Shaping an antibody to fit an anti-sigma factor antagonist

The surface this antibody covers is a patch of helices and loops, with exposed hydrophobic side chains flanked by polar and charged ones. It belongs to an anti-sigma factor antagonist from Micrococcales. All structures and outcomes here come from computational prediction of the interface, not from measurement.

Target sequence: MDTPLATLRPTPSAEVHTSPSHTILTLRGEIDAASAPDFAAAVTAAEQAARPTTVHAGAVTFMDSSGIALLARLATRTPGRLRLVDPPEVVQFLLSVTRIGDMVEIVAGGDSAT

Starting antibody Fv: VH: QVQLVQSGAEVKKPGSSVKVSCKASGGTFSNYAISWVRQAPGQGLEWMGWILAFNGLTNYAQKFQGRVIITADESSNTAYMELNSLKSEDTAVYYCAKGLDSEDGLPGLDLFNGLDIWGQGTMVTVSS VL: DIVLTQTPLSLPVSLGDQASISCRSSQSLRSRSAYNYRHWYLQKPGQSPKLLIYKVSNRASGVPDRFSGSGSGTDFTLKISRVEAEDLGVYFCSQVTFYGIRTFGAGTKLELK

Predicted starting complex, target first:
Amino acid sequence: MDTPLATLRPTPSAEVHTSPSHTILTLRGEIDAASAPDFAAAVTAAEQAARPTTVHAGAVTFMDSSGIALLARLATRTPGRLRLVDPPEVVQFLLSVTRIGDMVEIVAGGDSAT
Amino acid sequence: QVQLVQSGAEVKKPGSSVKVSCKASGGTFSNYAISWVRQAPGQGLEWMGWILAFNGLTNYAQKFQGRVIITADESSNTAYMELNSLKSEDTAVYYCAKGLDSEDGLPGLDLFNGLDIWGQGTMVTVSS
Amino acid sequence: DIVLTQTPLSLPVSLGDQASISCRSSQSLRSRSAYNYRHWYLQKPGQSPKLLIYKVSNRASGVPDRFSGSGSGTDFTLKISRVEAEDLGVYFCSQVTFYGIRTFGAGTKLELK
């Protein structure tokens, strides 16, 4: 491992895991217009699975309007209330200034399904 | 298109208060933030705070905390800025302004954007 | 609090000149996306400010393509490729924090020599 310390930053990533009864989407890093392509396939997969969806946001380091629009898309296109686990303060602020906050359930990490 | 029309000029004595109105037309008032920015004669722009109409959430610049009250009335599509305990240094043009809408149409995100729509300004003069 | 240091404060030009105005934020941003909360305004005498550039590099509606914006690190820049008489006035840079707090630079007066 030869990565310099100054370049160790979380790469934006999304992982999706779909079971017969639910979907878990794990988001990491900065979620913005530049990183949106890194998330697109996972979000589409979650939408196509059409199951109750939980988003793990504890490793998200930043989110802008592109990121909150992503959550809005998931909240409107998956069944039930979207569950959002461990959102960092910047994400919670975005929820408070948008009506997306009414569409999600914020959950502490101890409540996560898996 | 959103338009912002402000109340007229005011002359005030030190120690009094002023309340400036900002009436919005166009758009959906409850979905966007109204910011207040002032400019003393010959000086730069100074942000005072904003309000979101749909939930009444405000944020104030630290300099004005405790002296400024920003409110909104959805029934009249009007935002208000009240500045208390006026001093001669508060002599300024007071603007209301709105940021560009997000491309996604999501409410509230205009508060991070460039201020595209400005009111005409309200001159407030504080003198004894 | 974030301080925006705008340079120069006065920029005398001849019509047709290139002009460049710089703005430096006192706060280093952790995220590339945070650089996108930076904007530019022009204010002509007796008028409200007018948005020129939003989110670092996007021209507002009706703004000619001789205006361009860029940014890197704590710095962001407005350039005018060929100054016209209608471009004269005071230019302000601005930044918004992740929590919606706005700051303006002190302004740059673009004026004829």
């Amino acid at each position: 491992m030869d990565t310099p310390l100054a370049t160790l930053r979380p790469t934006p990533s999304a992982e999706v895991h779909t079971s017969p009864s639910h979907t878990i989407l794990t988001l990491r890093g900065e979620i913005d217009a530049a990183s949106a392509p890194d998330f697109a396939a996972a979000v589409t997969a979650a939408e196509q699975a059409a199951r109750p969806t939980t988003v793990h946001a504890g490793a998200v380091t930043f989110m802008d309007s592109s990121g909150i629009a992503l959550l809005a898309r998931l909240a409107t296109r998956t069944p039930g209330r979207l569950r959002l686990v461990d959102p960092p303060e910047v994400v919670q602020f975005l929820l408070s200034v948008t009506r997306i906050g009414d569409m999600v359930e914020i959950v502490a990490g101890g409540d996560s399904a898996t | 298109q959103v338009q912002l029309v402000q109340s007229g000029a005011e002359v005030k004595k030190p120690g009094s208060s002023v309340k400036v109105s900002c009436k919005a037309s166009g758009g959906t008032f409850s979905n966007y933030a109204i910011s207040w920015v002032r400019q003393a004669p010959g000086q730069g722009l100074e942000w005072m705070g904003w309000i979101l109409a749909f939930n009444g959430l405000t944020n104030y610049a630290q300099k004005f905390q405790g002296r400024v009250i920003i409110t909104a009335d959805e029934s009249s599509n009007t935002a208000y800025m009240e500045l208390n305990s006026l001093k001669s240094e508060d002599t300024a043009v007071y603007y209301c302004a709105k940021g560009l809408d997000s491309e996604d149409g999501l409410p509230g995100l205009d508060l991070f954007n460039g201020l595209d729509i400005w009111g005409q300004g309200t001159m407030v003069t504080v003198s004894s | 609090d974030i301080v925006l240091t705008q340079t120069p404060l006065s920029l005398p030009v001849s019509l047709g000149d290139q002009a460049s105005i710089s703005c430096r934020s006192s706060q280093s941003l952790r995220s590339r996306s945070a650089y996108n909360y930076r904007h530019w305004y022009l204010q002509k005498p007796g008028q409200s400010p007018k948005l020129l550039i939003y989110k670092v590099s996007n021209r507002a509606s009706g703004v000619p393509d001789r205006f361009s914006g860029s940014g890197s690190g704590t710095d962001f820049t407005l350039k005018i490729s060929r100054v016209e008489a209608e471009d004269l006035g005071v230019y302000f840079c601005s930044q918004v924090t992740f929590y919606g707090i706005r700051t303006f630079g002190a302004g740059t007066k673009l004026e004829l020599k």

Heavy- and light-chain residues carry the prefixes H: and L:, while target residues have none. Numbering is sequential along each chain. Each mutant is built on and compared with the parent, the best design so far.

1. The first mutant combines H:S30R, H:P107V, H:F112I and L:Y99V. In the parent, H:Ser30 and H:Pro107 meet Arg99, while H:Phe112 and L:Tyr99 rest against Phe93. The predicted effect on affinity is strongly detrimental. No reliable bound structure emerges, though smaller side chains at Phe93 and a positive charge near Arg99 are plausible liabilities.

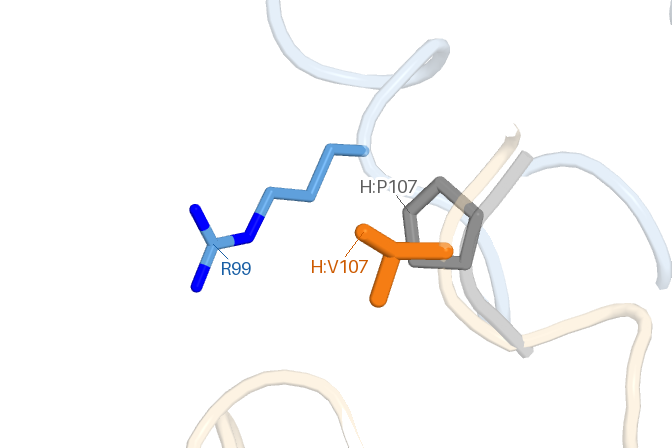
H:P107V beside Arg99, with the old side chain gray, the new one orange and the target blue. These views use one predicted model apiece and draw its polar contacts as dashes; the text counts only contacts that most of the models share.

2. H:L106V and H:F112E alter CDR-H3, where the leucine touches Ala69 and Ile100 and the phenylalanine covers Phe93 and Leu94. The mutant's modelled grip loosens. The valine shifts to Thr98, and the glutamate finds no lasting partner, probably because a charge suits that hydrophobic spot poorly.

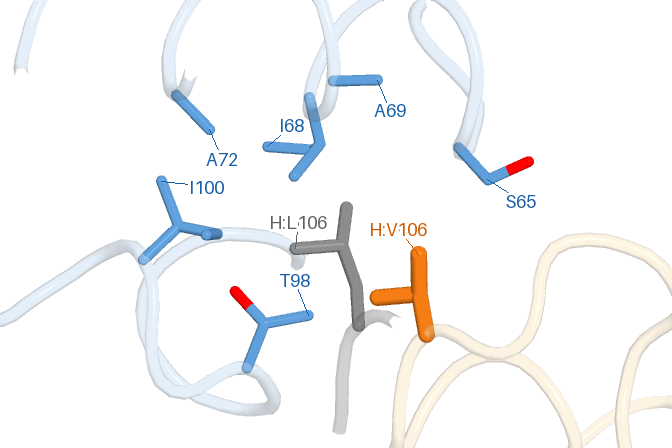
H:L106V with Ala69, Thr98 and Ile100.

3. Next come H:N55K, H:G108A, H:L109Y and L:A34G. H:Asn55 hydrogen-bonds to the Ser96 backbone, H:Gly108 grazes Val97, H:Leu109 touches Ser65, Ile68 and Thr98, and L:Ala34 has no stable contact. There is reason to expect weaker binding. The tyrosine adds hydrogen bonds to the backbone from Met63 to Ser65, but L:Arg32 loses its salt bridge to Glu30. Extra bulk may unsettle CDR-H3.

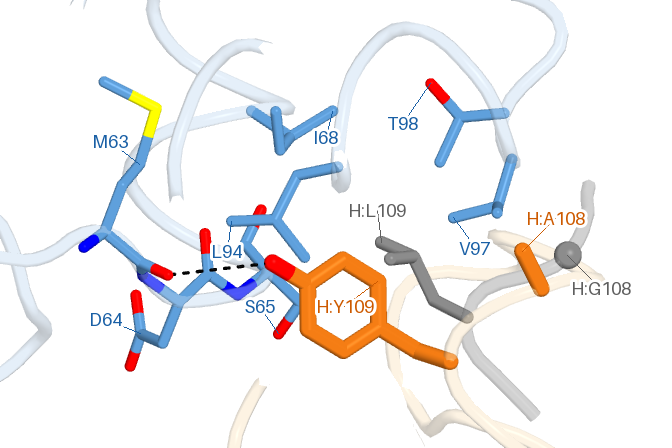
H:L109Y and H:G108A with Met63, Asp64, Ser65 and Val97.

4. H:L52I reshapes a CDR-H2 side chain lying on Val97, and L:R30P replaces a CDR-L1 arginine that brushes Glu30. The computed effect on affinity is beneficial, and this becomes the parent. The isoleucine stays on Val97, H:Leu111 gains Phe93, and the L:Arg32 salt bridge disappears. The proline has no steady contact but may stiffen its loop.

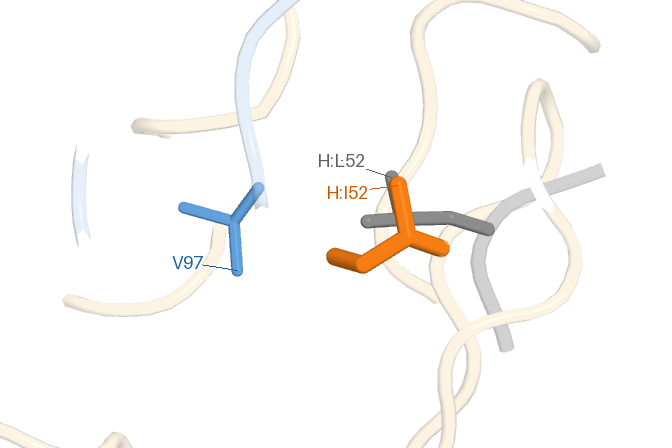
H:L52I beside Val97.

5. H:F54D, H:G108I, L:S31M and L:R32N arrive together. H:Phe54 lies across Val97, Thr98 and Arg99, and L:Ser31 meets Phe62, while H:Gly108 and L:Arg32 skim Val97 and Glu30 respectively. The predicted grip loosens sharply. The complex cannot be modelled with confidence, so lost aromatic packing and crowding at the glycine remain guesses.

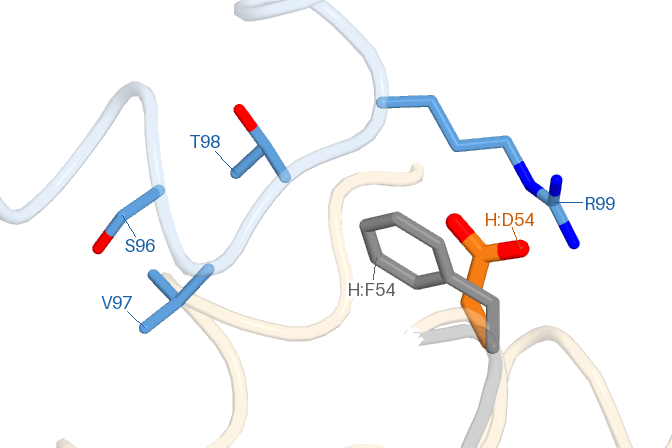
H:F54D near Ser96 through Arg99, with the mutant overlaid on the parent's pose.

6. H:G108A adds a methyl group next to Val97, and H:D116E lengthens a residue with no regular target contact. Binding is expected to be weaker. The contacts are essentially unchanged and do not explain this. CDR-H3 may need glycine's backbone freedom, although H:D116E could also be responsible.

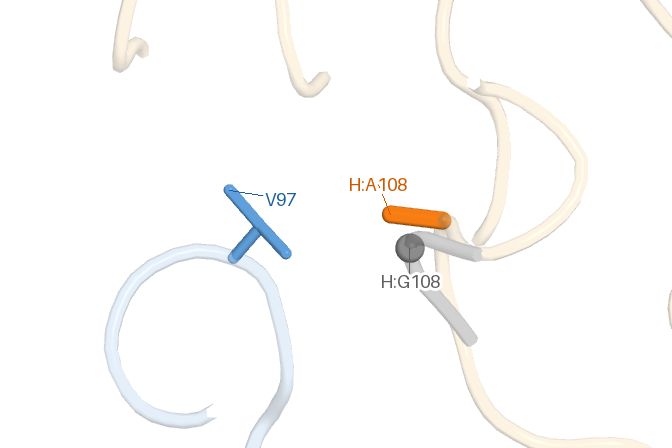
H:G108A beside Val97.

7. This mutant carries H:N31D, H:S102K, H:G108Y and L:Y99R. H:Asn31 brushes Arg99, H:Ser102 is unengaged, H:Gly108 grazes Val97, and L:Tyr99 leans on Phe93. The predicted effect on affinity is detrimental. H:Asp31 forms a salt bridge with Arg99, as does L:Arg99 with Glu89. However, H:Tyr108 takes over Ile68 from H:Leu106 and Thr98 from H:Leu109, suggesting that it displaces useful neighbours.

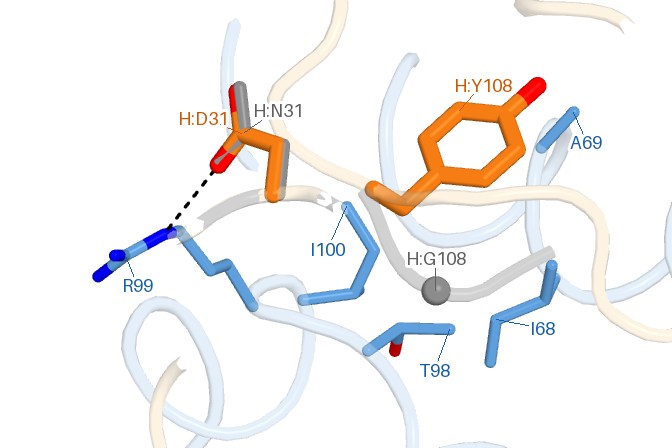
H:G108Y and H:N31D with Ile68, Thr98 and Arg99, the parent overlaid on the mutant's pose.

8. H:N31D returns with H:S102D, H:D104N and H:L106V. H:Asn31 lightly touches Arg99, H:Ser102 lacks a partner, H:Asp104 skims Ser65 and Ala69, and H:Leu106 sits on Ile68 and Ala69. The modelled grip tightens, and all four changes carry forward. H:Asp31 pairs with Arg99, H:Asp102 and H:Asn104 hydrogen-bond to Ser65, and H:Val106 meets Ile68 and Thr98. The added polar bonds probably help together.

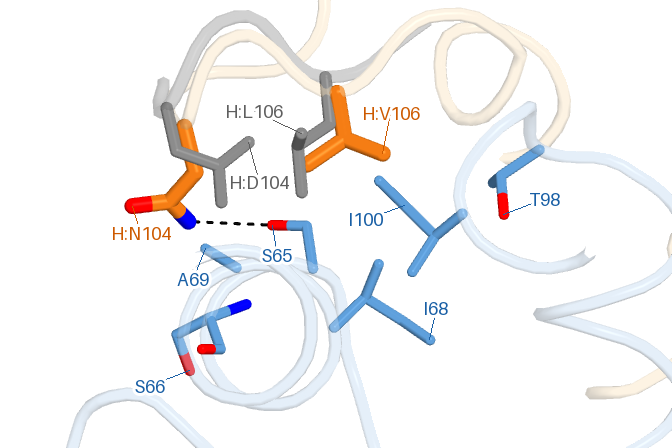
H:L106V and H:D104N with Ser65, Ser66, Ile68 and Thr98.

9. H:F54L removes the ring over Val97, Thr98 and Arg99, while H:L109F enlarges the residue on Ser65 and Thr98. There is reason to expect neither stronger nor weaker binding, so the parent stays. H:Leu54 retains only Arg99, whereas H:Phe109 also reaches Asp64, Ile68 and Leu94. Loss and gain may cancel.

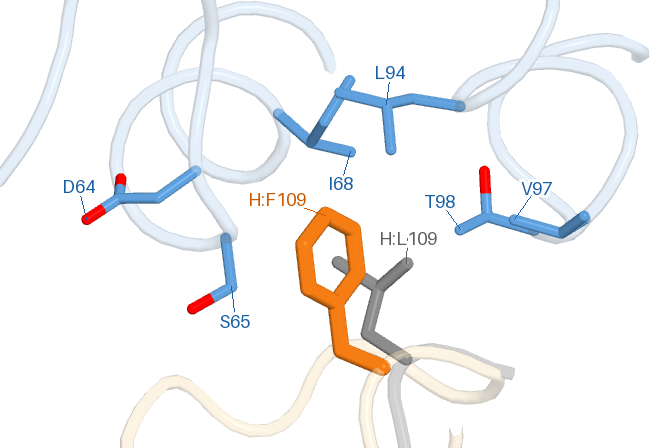
H:L109F with Asp64, Ser65, Ile68, Leu94 and Thr98.

10. H:I52D and H:F54K replace residues packed against Val97. They come with L:Y37T, at a tyrosine grazing Phe62 and Asp64, and L:F98L, at a ring on Phe62 and Val90. The computed effect on affinity is severely detrimental. Neither new charged residue packs against Val97, and L:Leu98 loses Val90. Stripping hydrophobic cover from these valines is a likely cost.

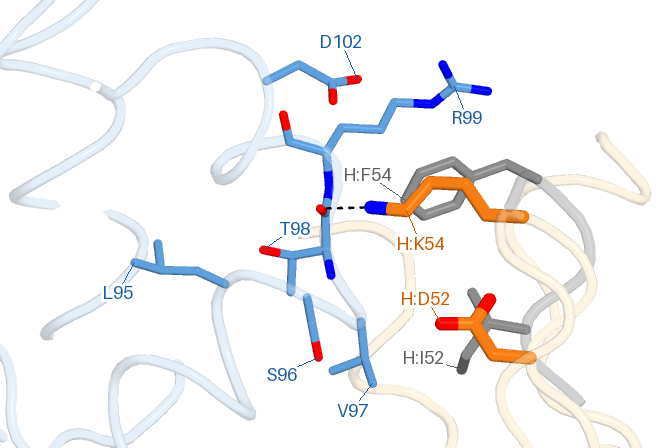
H:F54K and H:I52D with Ser96, Val97, Thr98 and Arg99.

11. H:L57K and H:V106I alter residues on Ser96 and on Ile68 and Thr98 respectively, while H:E103D and L:V56A fall at positions without lasting contacts. The predicted grip tightens, making this the parent. H:Lys57 adds Val97 and H:Ile106 adds Ala69. Elsewhere, L:Arg32 gains a backbone hydrogen bond with Glu30, L:Tyr37 settles on Phe62, and L:Tyr99 bonds to the Val90 backbone. The benefit may come from better seating of both chains.

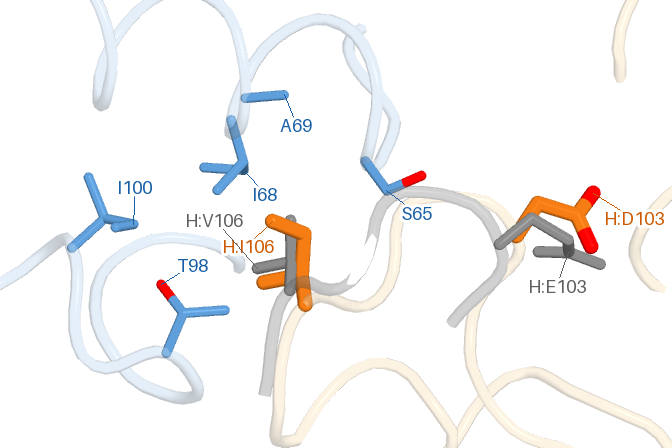
H:V106I and H:E103D with Ser65, Ile68, Ala69 and Thr98.

12. H:F54Y adds a hydroxyl to the ring spanning Val97 to Arg99, and L:R32H replaces an arginine now salt-bridged to Glu30 and Asp32. Binding is expected to be about as strong as before, and the parent is kept. The tyrosine trades Val97 for a hydrogen bond to the Thr98 backbone, and the histidine hydrogen-bonds to Glu30. These bonds may offset what is lost.

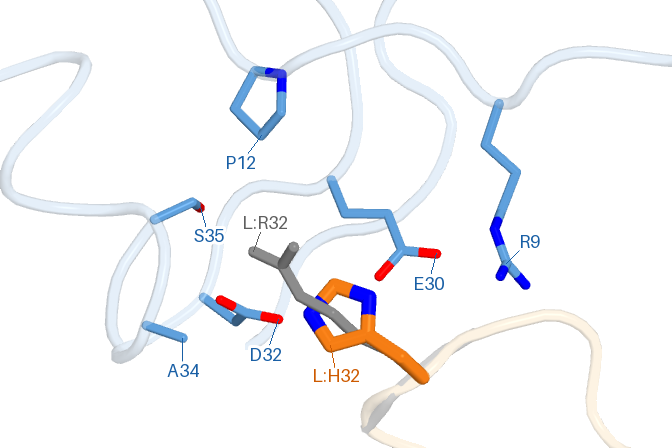
L:R32H with Arg9, Glu30 and Asp32.

13. The changes are H:D31E, H:F54S, H:K57L and H:I106W. H:Asp31 pairs with Arg99, H:Phe54 and H:Lys57 share Val97, and H:Ile106 contacts Ile68, Ala69 and Thr98. The predicted effect on affinity is heavily detrimental. The tryptophan reaches Ala72 and Ile100, but Arg99 loses its salt bridge and its bond to H:Ser30, and Val97 loses much of its cover. Those losses probably dominate.

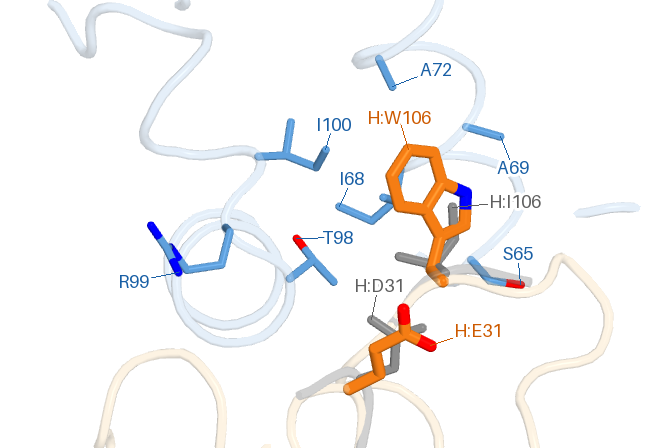
H:I106W and H:D31E with Ile68, Ala72, Arg99 and Ile100.

14. H:I106P, H:F112M, L:R32K and L:F98M affect residues whose partners include Ile68, Phe93, Glu30 and Phe62, in that order. The computed grip loosens greatly. H:Met112 only brushes Phe93 and Leu94, L:Lys32 forms no salt bridge, and H:Asn104 lets go of Ser65. The proline may distort CDR-H3, while methionine seems a poor substitute for the flat H:Phe112 ring.

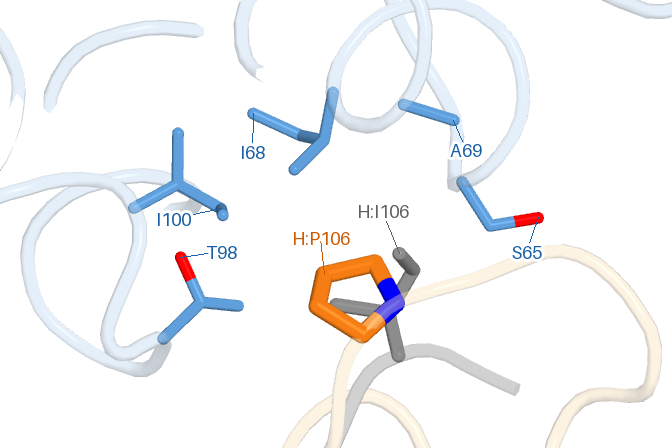
H:I106P with Ser65, Ile68, Thr98 and Ile100.

15. H:F54L, H:I106L and H:P107L replace residues around Thr98, which the proline only grazes. L:Y99G removes a side chain touching Glu89, Val90 and Phe93. There is reason to expect much weaker binding. The glycine scarcely reaches Phe93, and H:Asp102 and H:Asn104 lose their bonds to Ser65. Leucine is tolerated at H:54 and H:106 in earlier designs, so suspicion falls on the other two changes.

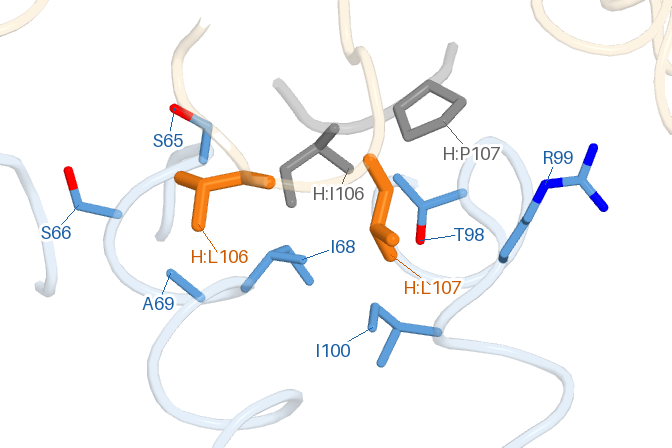
H:I106L and H:P107L with Ser65, Ala69, Thr98 and Ile100.

16. H:F54M and H:D102T replace the ring over Val97 to Arg99 and a hydrogen-bond partner of Ser65, while L:S31N and L:F98W alter residues on Phe62. The modelled effect on affinity is detrimental. The methionine loses Val97, the threonine loses Ser65, both light-chain residues leave Phe62, and the H:Asp31 salt bridge breaks. The tryptophan's contacts with Glu89, Val90 and Phe93 apparently cannot compensate.

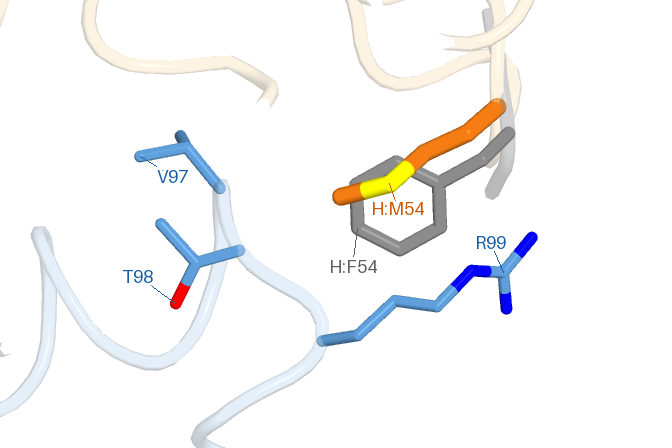
H:F54M with Val97, Thr98 and Arg99.

17. H:D102E and H:L109Y enlarge residues touching Ser65, and L:S33Y and L:F98Y do the same at Phe62. The predicted grip loosens. H:Tyr109 bonds to the Ser65 backbone but leaves Thr98, H:Glu102 disengages, and L:Ser31 loses Glu30 and Phe62. The larger side chains may disrupt bonds that suit shorter ones.

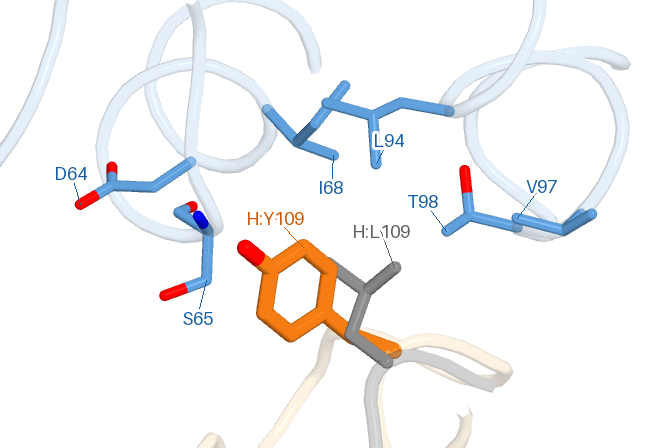
H:L109Y with Asp64, Ser65, Leu94 and Thr98.

The best design is mutant 11, which has a confidently modelled interface and is predicted to bind far better than the starting antibody. It carries H:N31D, H:L52I, H:L57K, H:S102D, H:E103D, H:D104N, H:L106I, L:R30P and L:V56A.

Final sequence: VH: QVQLVQSGAEVKKPGSSVKVSCKASGGTFSDYAISWVRQAPGQGLEWMGWIIAFNGKTNYAQKFQGRVIITADESSNTAYMELNSLKSEDTAVYYCAKGLDDDNGIPGLDLFNGLDIWGQGTMVTVSS VL: DIVLTQTPLSLPVSLGDQASISCRSSQSLPSRSAYNYRHWYLQKPGQSPKLLIYKASNRASGVPDRFSGSGSGTDFTLKISRVEAEDLGVYFCSQVTFYGIRTFGAGTKLELK

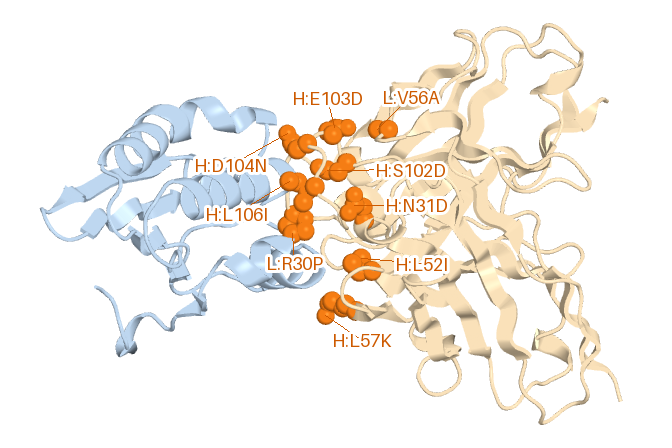
The whole final complex, with the target pale blue, the antibody pale orange and side chains that differ from the start as orange spheres.

What does this target want? Because the changes come in groups, preferences at single positions are inferences. The predictions favor a hydrophobic core: aromatic H:Trp50, H:Phe112 and L:Tyr99 on Phe93, aliphatic H:Ile52 and H:Leu111 on Val97, L:Phe98 on Phe62, and isoleucine or valine at H:106 against Ile68 and Thr98. Phenylalanine suits H:54 and leucine suits H:109, with some room for similar side chains.

Around that core, they favor short polar residues: aspartate at H:31 for Arg99, and aspartate at H:102 with asparagine at H:104 for Ser65. In CDR-L1, small serines flank L:Arg32 opposite Glu30 and Asp32.

The predictions argue against enlarging H:Gly108, replacing H:Pro107, putting charges at H:52, H:54 or H:112, lengthening H:Asp31 or H:Asp102, and removing the rings around Phe93. They favor new contacts that leave the existing core in place.